Mutating a two-helix minibinder against ribosome-binding factor A

The target is bacterial ribosome-binding factor A, a small protein that helps the small ribosomal subunit mature. The sequence used here may be a single domain of it. No binding measurement stands behind this account: the structures and the effects of the mutations are all computed.

Target sequence: MKISERSQKLAHVIQSQLPALVDKFTTPNQVGFLTVSAVEVSGDLGVADIFVNTIGGPKDYIKYLAKIAPKLQHEIAKIVQTRRVCRFRFVENQAPAYVRKIQDKFED

Starting binder sequence: NEEEDEESEEERIRRLLLRKLRLKINETYNIVREASRDGSEEGRRKRRKYTAYFKFYKKIYKIILSL

Modelled complex:
């Protein structure tokens, strides 16, 4: 299997599995409804940039994601049946206007 | 004849979010149901946690329906 195919498959697993894994290690007040818009795995499989948004989460939810990143990496490694996966970096995307409208109604 | 078959960005995002939320609501409901049958402290803790997620996702779902 080519390295590019391995990185694409890893990106797909992260994008599909990560929100449920985050729920496992957090509560709604820590991260909210997490959506993953894109995952980009480096060619050397060293780093995954994970592009996220939240609905109902606190402004510092990225800090919570970074704190649990080793646990998330461990769980993804089990799913792909490997000893280790790349390091996760969480990048917040700008939320679309519609999503911001939902967030406004959600907030006190 | 101009085409009116393209969803607006808002309609597409709304449809996507409602679909994801329905799946989350169903998933968390099933987890709560299974944990409720487990009388251990682990089962009770899991039930409380996922009840909170169930209610949380339903709140978002209701907000979207109101827009």
């Amino acid at each position: 299997m080519k390295i590019s195919e391995r990185s694409q498959k890893l990106a797909h697993v992260i994008q599909s599995q990560l929100p449920a894994l985050v729920d496992k290690f957090t509560t709604p007040n820590q991260v909210g409804f997490l959506t993953v818009s894109a995952v980009e795995v480096s060619g050397d499989l060293g780093v995954a940039d994970i592009f996220v948004n939240t609905i109902g989460g606190p402004k510092d939810y990225i800090k919570y994601l970074a704190k649990i990143a080793p646990k998330l990496q461990h769980e993804i490694a089990k799913i792909v049946q490997t000893r280790r996966v790349c390091r996760f970096r969480f990048v917040e995307n700008q939320a679309p206007a519609y999503v911001r409208k939902i967030q406004d109604k959600f907030e006190d | 004849n101009e085409e009116e078959d393209e969803e607006s960005e808002e309609e597409r995002i709304r449809r996507l979010l409602l679909r994801k939320l329905r799946l989350k609501i169903n998933e968390t409901y099933n987890i709560v149901r299974e944990a409720s049958r487990d009388g251990s402290e682990e089962g009770r803790r899991k039930r409380r946690k996922y009840t909170a997620y169930f209610k949380f996702y339903k709140k978002i779902y209701k907000i979207i329906l109101s827009l």

The site on the target has three parts. One runs from P19 to P28 and carries an acidic residue, D23, beside threonines T26 and T27. The middle is greasy, built around F33 and I55. The third runs from P96 to F106 and mixes hydrophobic surface (Y98, I102, F106) with the basic residues K101 and K105.

The binder, a 67-residue minibinder, lays two helices across this surface. In the starting model, its helix 1 placed E10, I13 and R14 near the target's Y98, L17 against I55, L21 against F33, and K24 beside D23. Its helix 2 set K49 and Y53 along the D23–P28 stretch, F56, Y57 and I60 around F33, and I63 and I64 near I102. L67, at the end of the chain, covered Y98, K101 and K105.

1. In the presence of F56V/L67W, binding to the target was predicted to be greatly diminished, so the starting design remained the best design so far. The binder's F56, in helix 2, had filled a hollow lined by P28, G32, F33, G56 and F106, while L67 had covered Y98, K101 and K105. The mutant had no dependable modelled placement for either new side chain. Valine is much smaller than phenylalanine and may have left that hollow underfilled, but the two mutations were not separated.

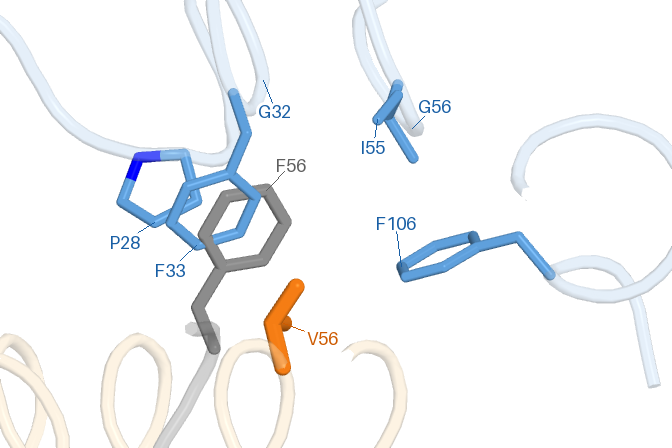
F56V, with the old side chain in gray, the new one in orange and target residues P28, G32, F33, I55, G56 and F106 in blue. Here and below, any dashes link polar atoms that lie close in one sampled model; some don't hold up in repeat predictions, and the text doesn't count them.

2. Entry Y50F — predicted effect: neutral for binding, and the mutation was not carried forward. Y50 sat at the edge of the interface, only just reaching the target's D23 and K24, and phenylalanine made no lasting contact there. Nearby, K49 and Y53 lost hydrogen bonds to T26, while K20 came to rest on F33. The tyrosine hydroxyl probably contributed little from so marginal a position.

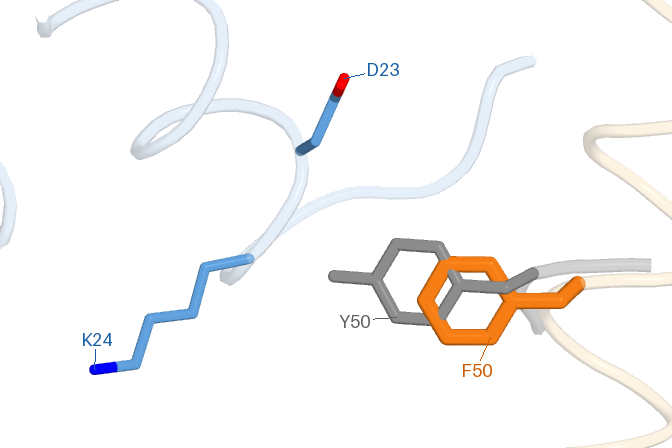
Y50F beside target residues D23 and K24.

3. With E10A/Y53W, this binder was predicted to grip the target better, and the mutant became the best design so far. In helix 1, alanine kept E10's contact with Y98 but gave up its salt bridge with K101. In helix 2, tryptophan stayed against D23, T26, T27 and P28 and kept the side-chain hydrogen bond to the backbone of T26, though not the one to that threonine's side chain. Tryptophan's larger aromatic surface may suit this stretch, but the gain belongs to the pair.

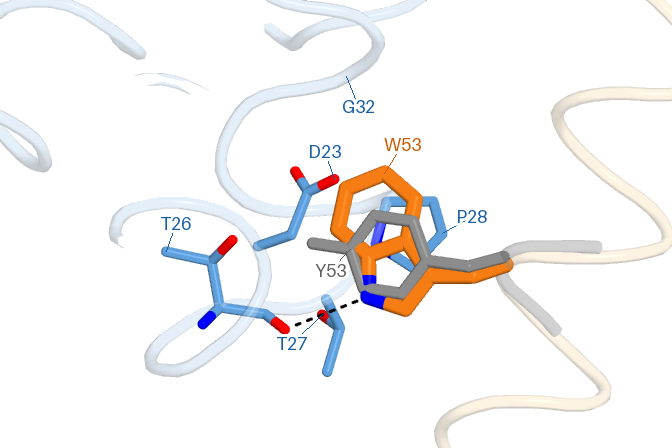
Y53W, with target residues D23, T26, T27, P28 and G32.

4. The interaction between the target and the L17E variant was predicted to suffer badly, so the previous design stood. L17, in the middle of helix 1, had rested on the target's F33; glutamate touched Y98 instead. I13 also lost P96, and L67 lost Y98. The likely reason is that a charged side chain is a poor substitute for leucine in greasy surroundings.

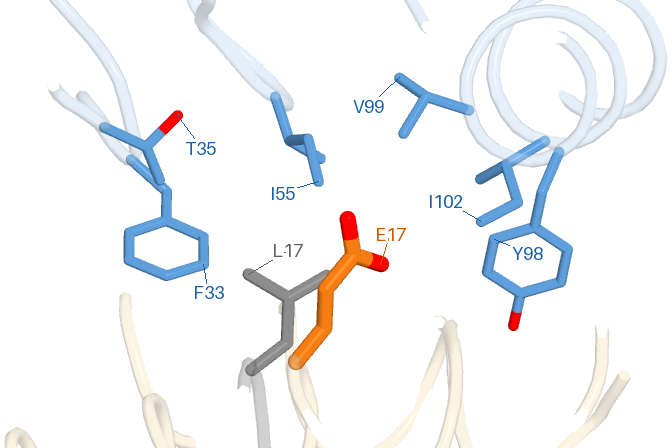
L17E, with target residues F33, T35, I55, Y98, V99 and I102.

5. Following K24R, the modelled binder–target complex showed improved binding, and arginine was carried forward. K24, in helix 1, had only grazed the target's A20 and D23. Arginine settled against A20 and formed a salt bridge with D23, while W53 gained a hydrogen bond to D23's backbone and a contact with V31. With a single mutation, the gain can be assigned to this position, and the new charge pairing is its most likely source.

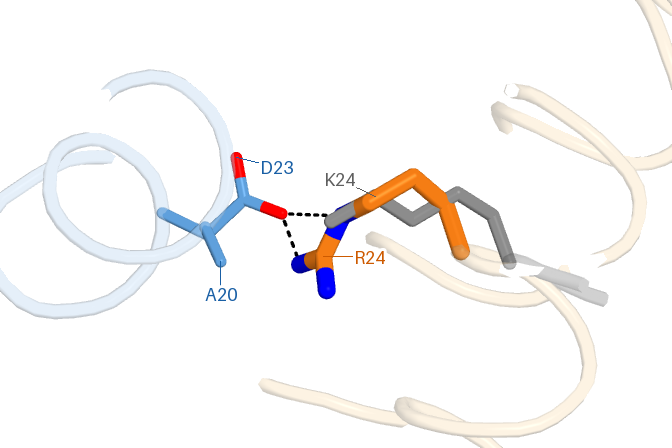
K24R, with target residues A20 and D23.

6. Adding R14K to the binder was predicted to make binding no different, and arginine stayed. R14, in helix 1, had both touched Y98 and hydrogen-bonded to it; lysine kept the touch and lost the hydrogen bond. L67 moved from Y98 to I102. Since lysine keeps the positive charge and a long chain, it may preserve most of what mattered here.

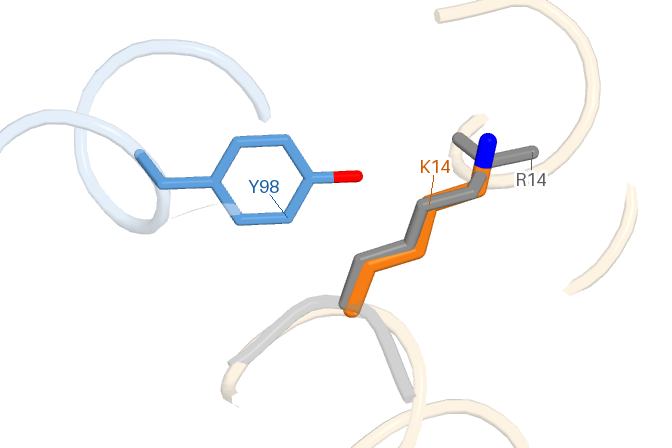
R14K, with target residue Y98.

7. In the presence of K49L, predicted binding appeared unaffected, and lysine was retained. K49, in helix 2, had lain on the target's K24, its side chain hydrogen-bonded to the backbone of D23, K24 and T26. Leucine could make none of those bonds and rested on T27 instead. Its greasy contact may have made up for the lost polar ones.

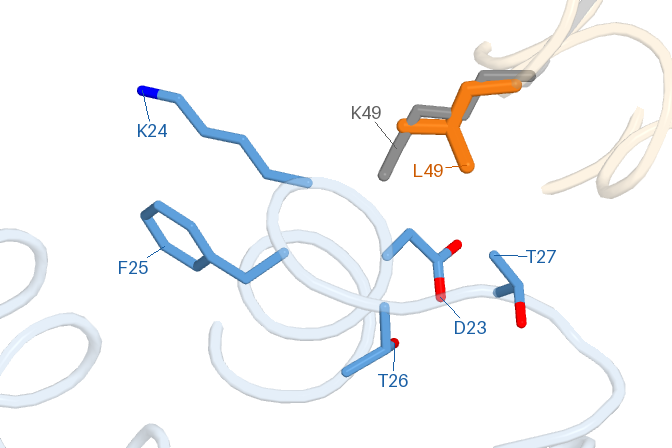
K49L, with target residues D23, K24, F25, T26 and T27.

8. Entry Y50W/Y57R/K59M — predicted effect: strongly unfavorable for binding, so none of the three helix 2 mutations was kept. W50 gained firmer contact with D23 and K24, and M59 stayed on F106. R57 formed a salt bridge with D23 but lost the contact with F33 that Y57 had made. Giving up that aromatic contact may have cost more than the salt bridge returned, though the mutant cannot show which mutation did the damage.

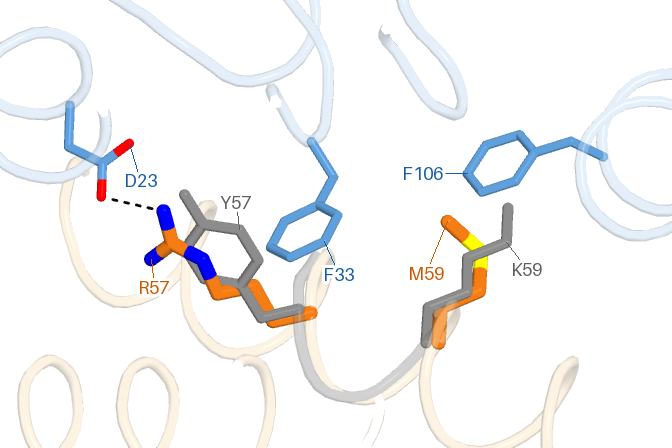
Y57R and K59M, with target residues D23, F33 and F106.

9. With K59R, this binder was predicted to grip the target about the same, and lysine stayed. K59, in helix 2, had lain against F106. Arginine did likewise and added a side-chain hydrogen bond to the backbone of F106. That extra bond brought no predicted gain, perhaps because the charge and the main contact were unchanged.

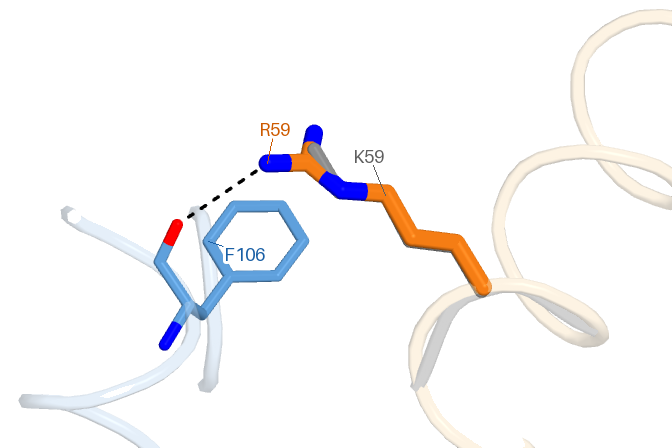
K59R, with target residue F106.

10. The interaction between the target and the R24V/K49Y variant was predicted to suffer severely, and the best design so far was unchanged. R24 had been paired with D23, and K49 had been bonded to the neighboring backbone; neither replacement had a reliable modelled position. Valine has no charge to offer D23, which may be part of the cause, but the two mutations came together.

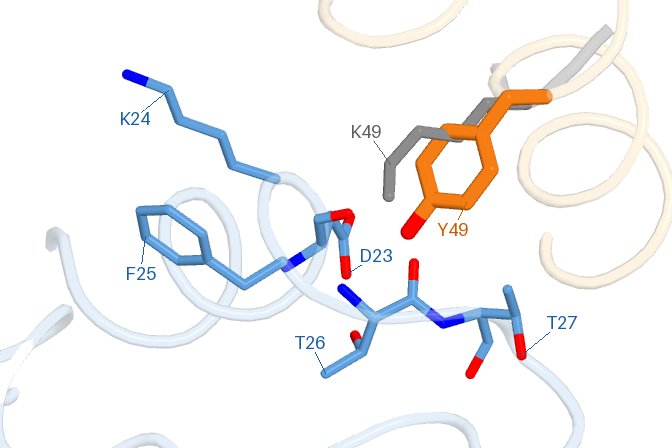
K49Y laid onto the earlier design's pose, with target residues D23, K24, F25, T26 and T27.

11. Following F56W, the modelled complex showed essentially unchanged binding, and phenylalanine was kept. Tryptophan still touched P28, G32 and F106, exchanging F33 for G56. K59 lost F106, and L67 lost Y98. A second large aromatic ring seems able to occupy this hollow, with no predicted benefit from the added size.

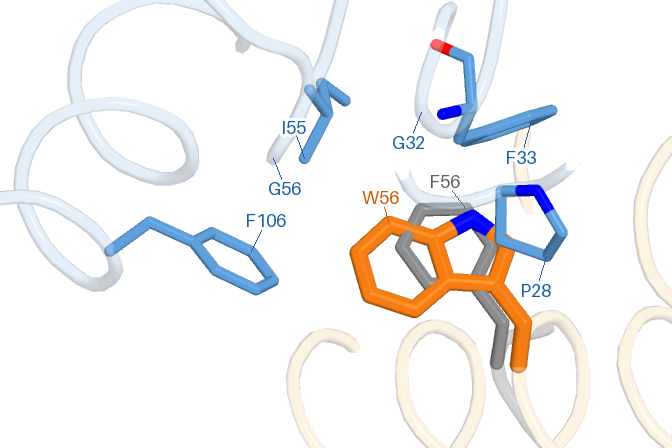
F56W, with target residues P28, G32, F33, I55, G56 and F106.

12. Adding R14K/N26A/L67Q to the binder was predicted to make binding tighter, and all three mutations were carried forward. K14 kept Y98 without the hydrogen bond. Position 26, in helix 1, had no steady contact before or after. Q67 left Y98 and K101 for I102 and K105, while I64's backbone gained a hydrogen bond to Y98. R14K alone had been neutral in the preceding design, so the gain probably needed N26A, L67Q or the combination; the contacts do not say which.

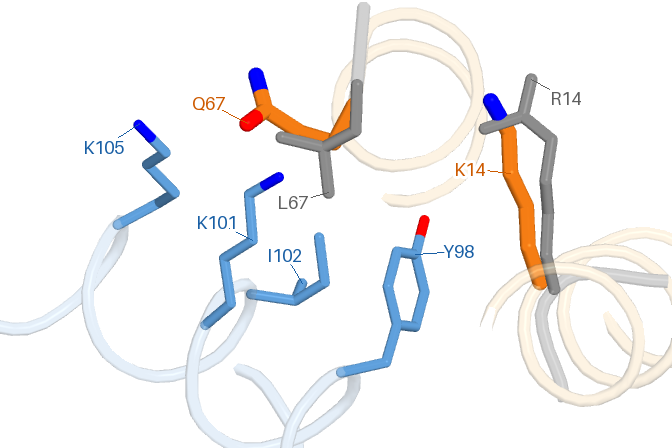
L67Q and R14K, with target residues Y98, K101, I102 and K105.

13. In the presence of A10G/L21Q/K49R, binding was predicted to be greatly diminished, and the three were dropped. G10 hardly reached Y98, Q21 still touched F33, and R49 kept only its hydrogen bond to the backbone of K24. I64's backbone bond to Y98 also disappeared. Placing polar glutamine against F33 is a plausible weakness, but the mutations cannot be judged separately.

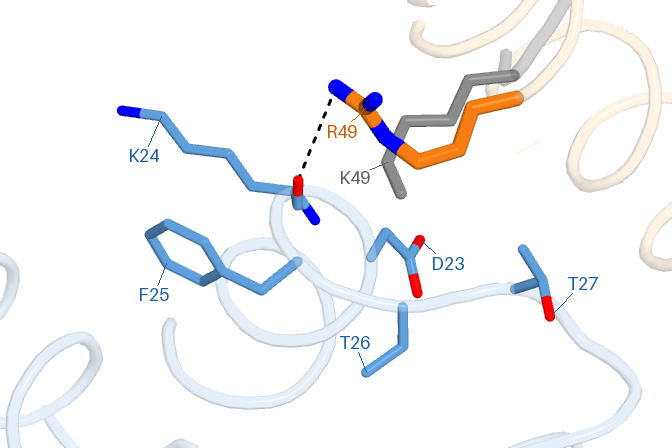
K49R, with target residues D23, K24, F25, T26 and T27.

14. Entry K49L/I60F/I64M — predicted effect: strongly unfavorable for binding, so the mutant was set aside. F60 reached more of the target than I60 had, adding F33 and I102 to I55 and F106. M64 kept Y98 and I102 but lost the backbone hydrogen bond to Y98. K49L had been neutral alone in an earlier design, so suspicion falls on I60F, I64M or the combination. More contacts plainly did not mean a better prediction.

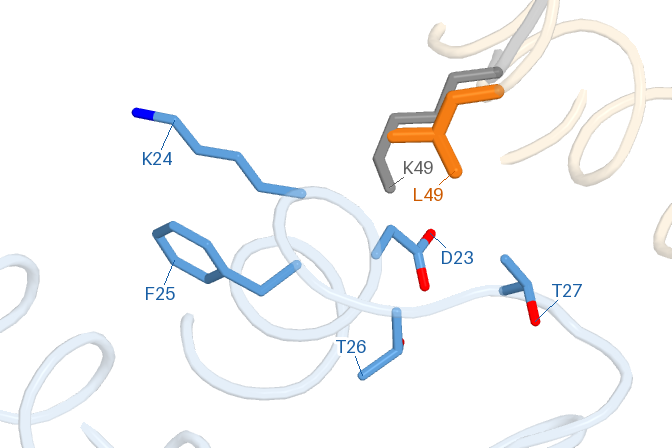
K49L, with target residues D23, K24, F25, T26 and T27.

15. With I64Y, this binder was predicted to grip the target worse, and isoleucine stayed. Tyrosine held Y98 and I102, added I55 and V99, and made a side-chain hydrogen bond to V99's backbone. In exchange, the backbone bond from position 64 to Y98 was lost, and L17 shifted from Y98 to I55. The bulkier ring may have disturbed a fit that suited isoleucine.

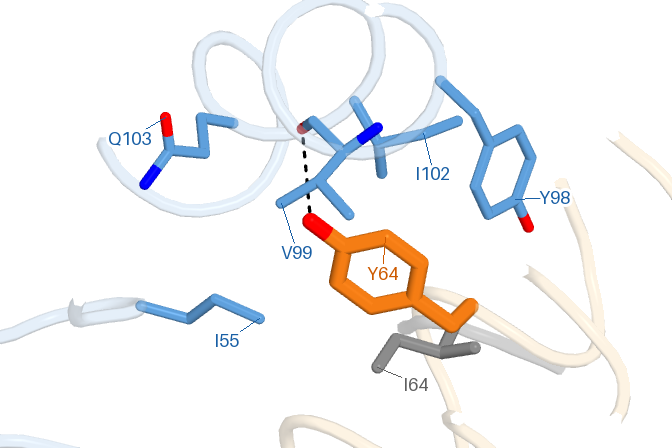
I64Y, with target residues I55, Y98, V99, I102 and Q103.

16. The interaction between the target and the S36A/K46T/K49L variant was predicted to be unaffected, and the mutations were not adopted. S36 and K46 had no steady target contact, and neither did their replacements. L49 gave up lysine's backbone hydrogen bonds but rested on K24 and T27. The first two positions probably matter little because they lie away from the target.

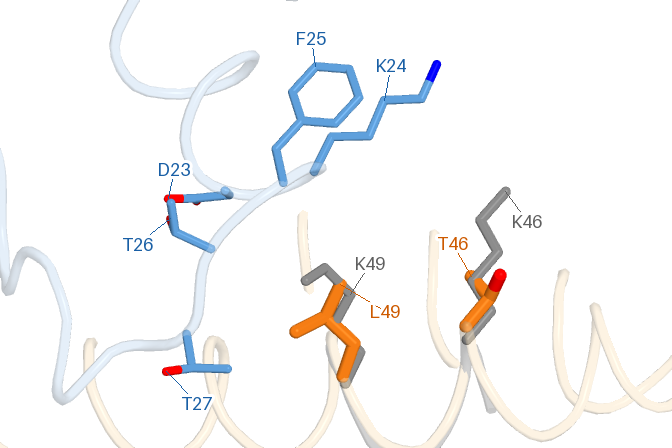
K49L and K46T, with target residues D23, K24, F25, T26 and T27.

17. Following K49L, this time alone in the best design so far, the modelled complex showed unchanged binding, and lysine remained. Leucine again exchanged the backbone hydrogen bonds for contact with K24 and T27, while W53 gained G32. As before, hydrophobic contact may compensate for the lost polar bonds.

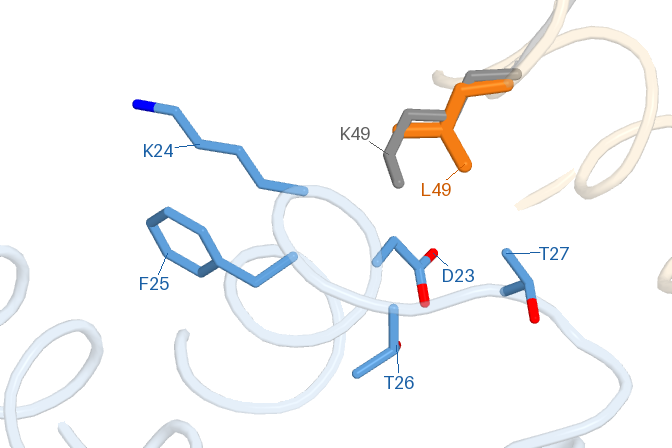
K49L, with target residues D23, K24, F25, T26 and T27.

18. Adding R24F/Y57V/I63F to the binder was predicted to make binding far weaker, and none was kept. F24 moved onto P28 and F33, V57 kept only F33, and F63 added I102 to K105 and F106. D23 thus lost both its salt bridge with R24 and its hydrogen bond with Y57. Leaving that acidic residue without these partners may explain much of the drop, though the mutations were not tested apart.

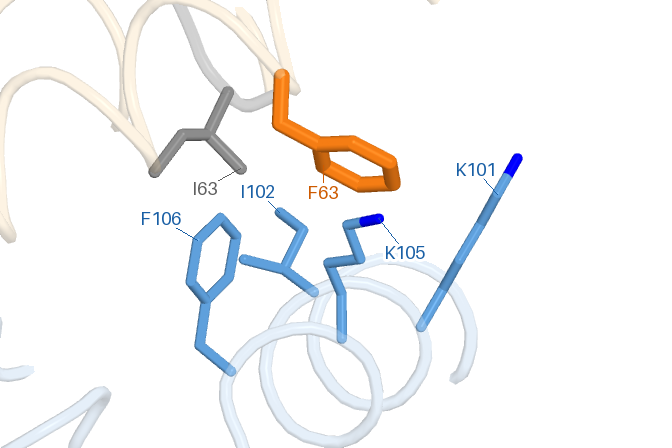
I63F, with target residues K101, I102, K105 and F106.

The best design overall was therefore the one carrying E10A, R14K, K24R, N26A, Y53W and L67Q, predicted to bind far better than the starting design.

Final binder sequence: NEEEDEESEAERIKRLLLRKLRLRIAETYNIVREASRDGSEEGRRKRRKYTAWFKFYKKIYKIILSQ

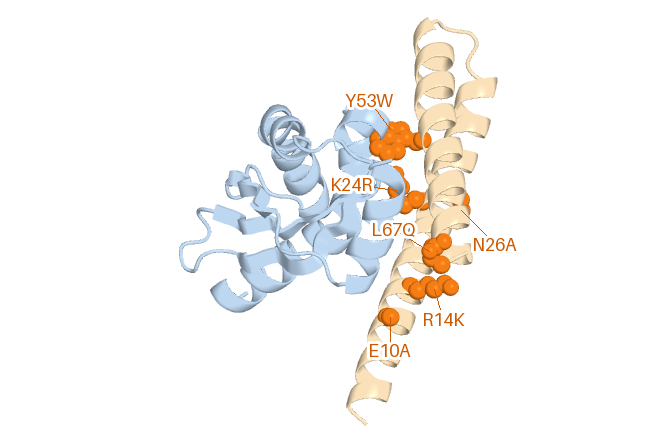
The whole final complex, with the target in pale blue, the binder in pale orange and the side chains that differ from the start as orange spheres.

What this target wants from a binder, as far as the predictions go, is a greasy center with well-placed charge and polarity at its edges. In helix 1, they favor a hydrophobic side chain at position 17, where glutamate alone was very costly, and arginine at 24 to pair with D23. Lysine serves as well as arginine at 14, beside Y98.

In helix 2, they favor a large aromatic at 56, where phenylalanine and tryptophan ranked alike. Tryptophan at 53 and alanine at 10 arrived together in a better design, as did glutamine at 67 with N26A and R14K, so their separate worth is open. Isoleucine is preferred to tyrosine at 64. Position 49 accepts lysine or leucine, and 59 accepts lysine or arginine.

The predictions advise against putting charge into the greasy center and against leaving D23 without a partner. They also urge caution about replacing Y57, L21, I60 or I63, since changes there appeared only in combinations that ranked far worse. Finally, extra contacts or hydrogen bonds are not a reliable sign of improvement: K59R gained a bond without ranking better, and I64Y reached more of the target yet ranked worse.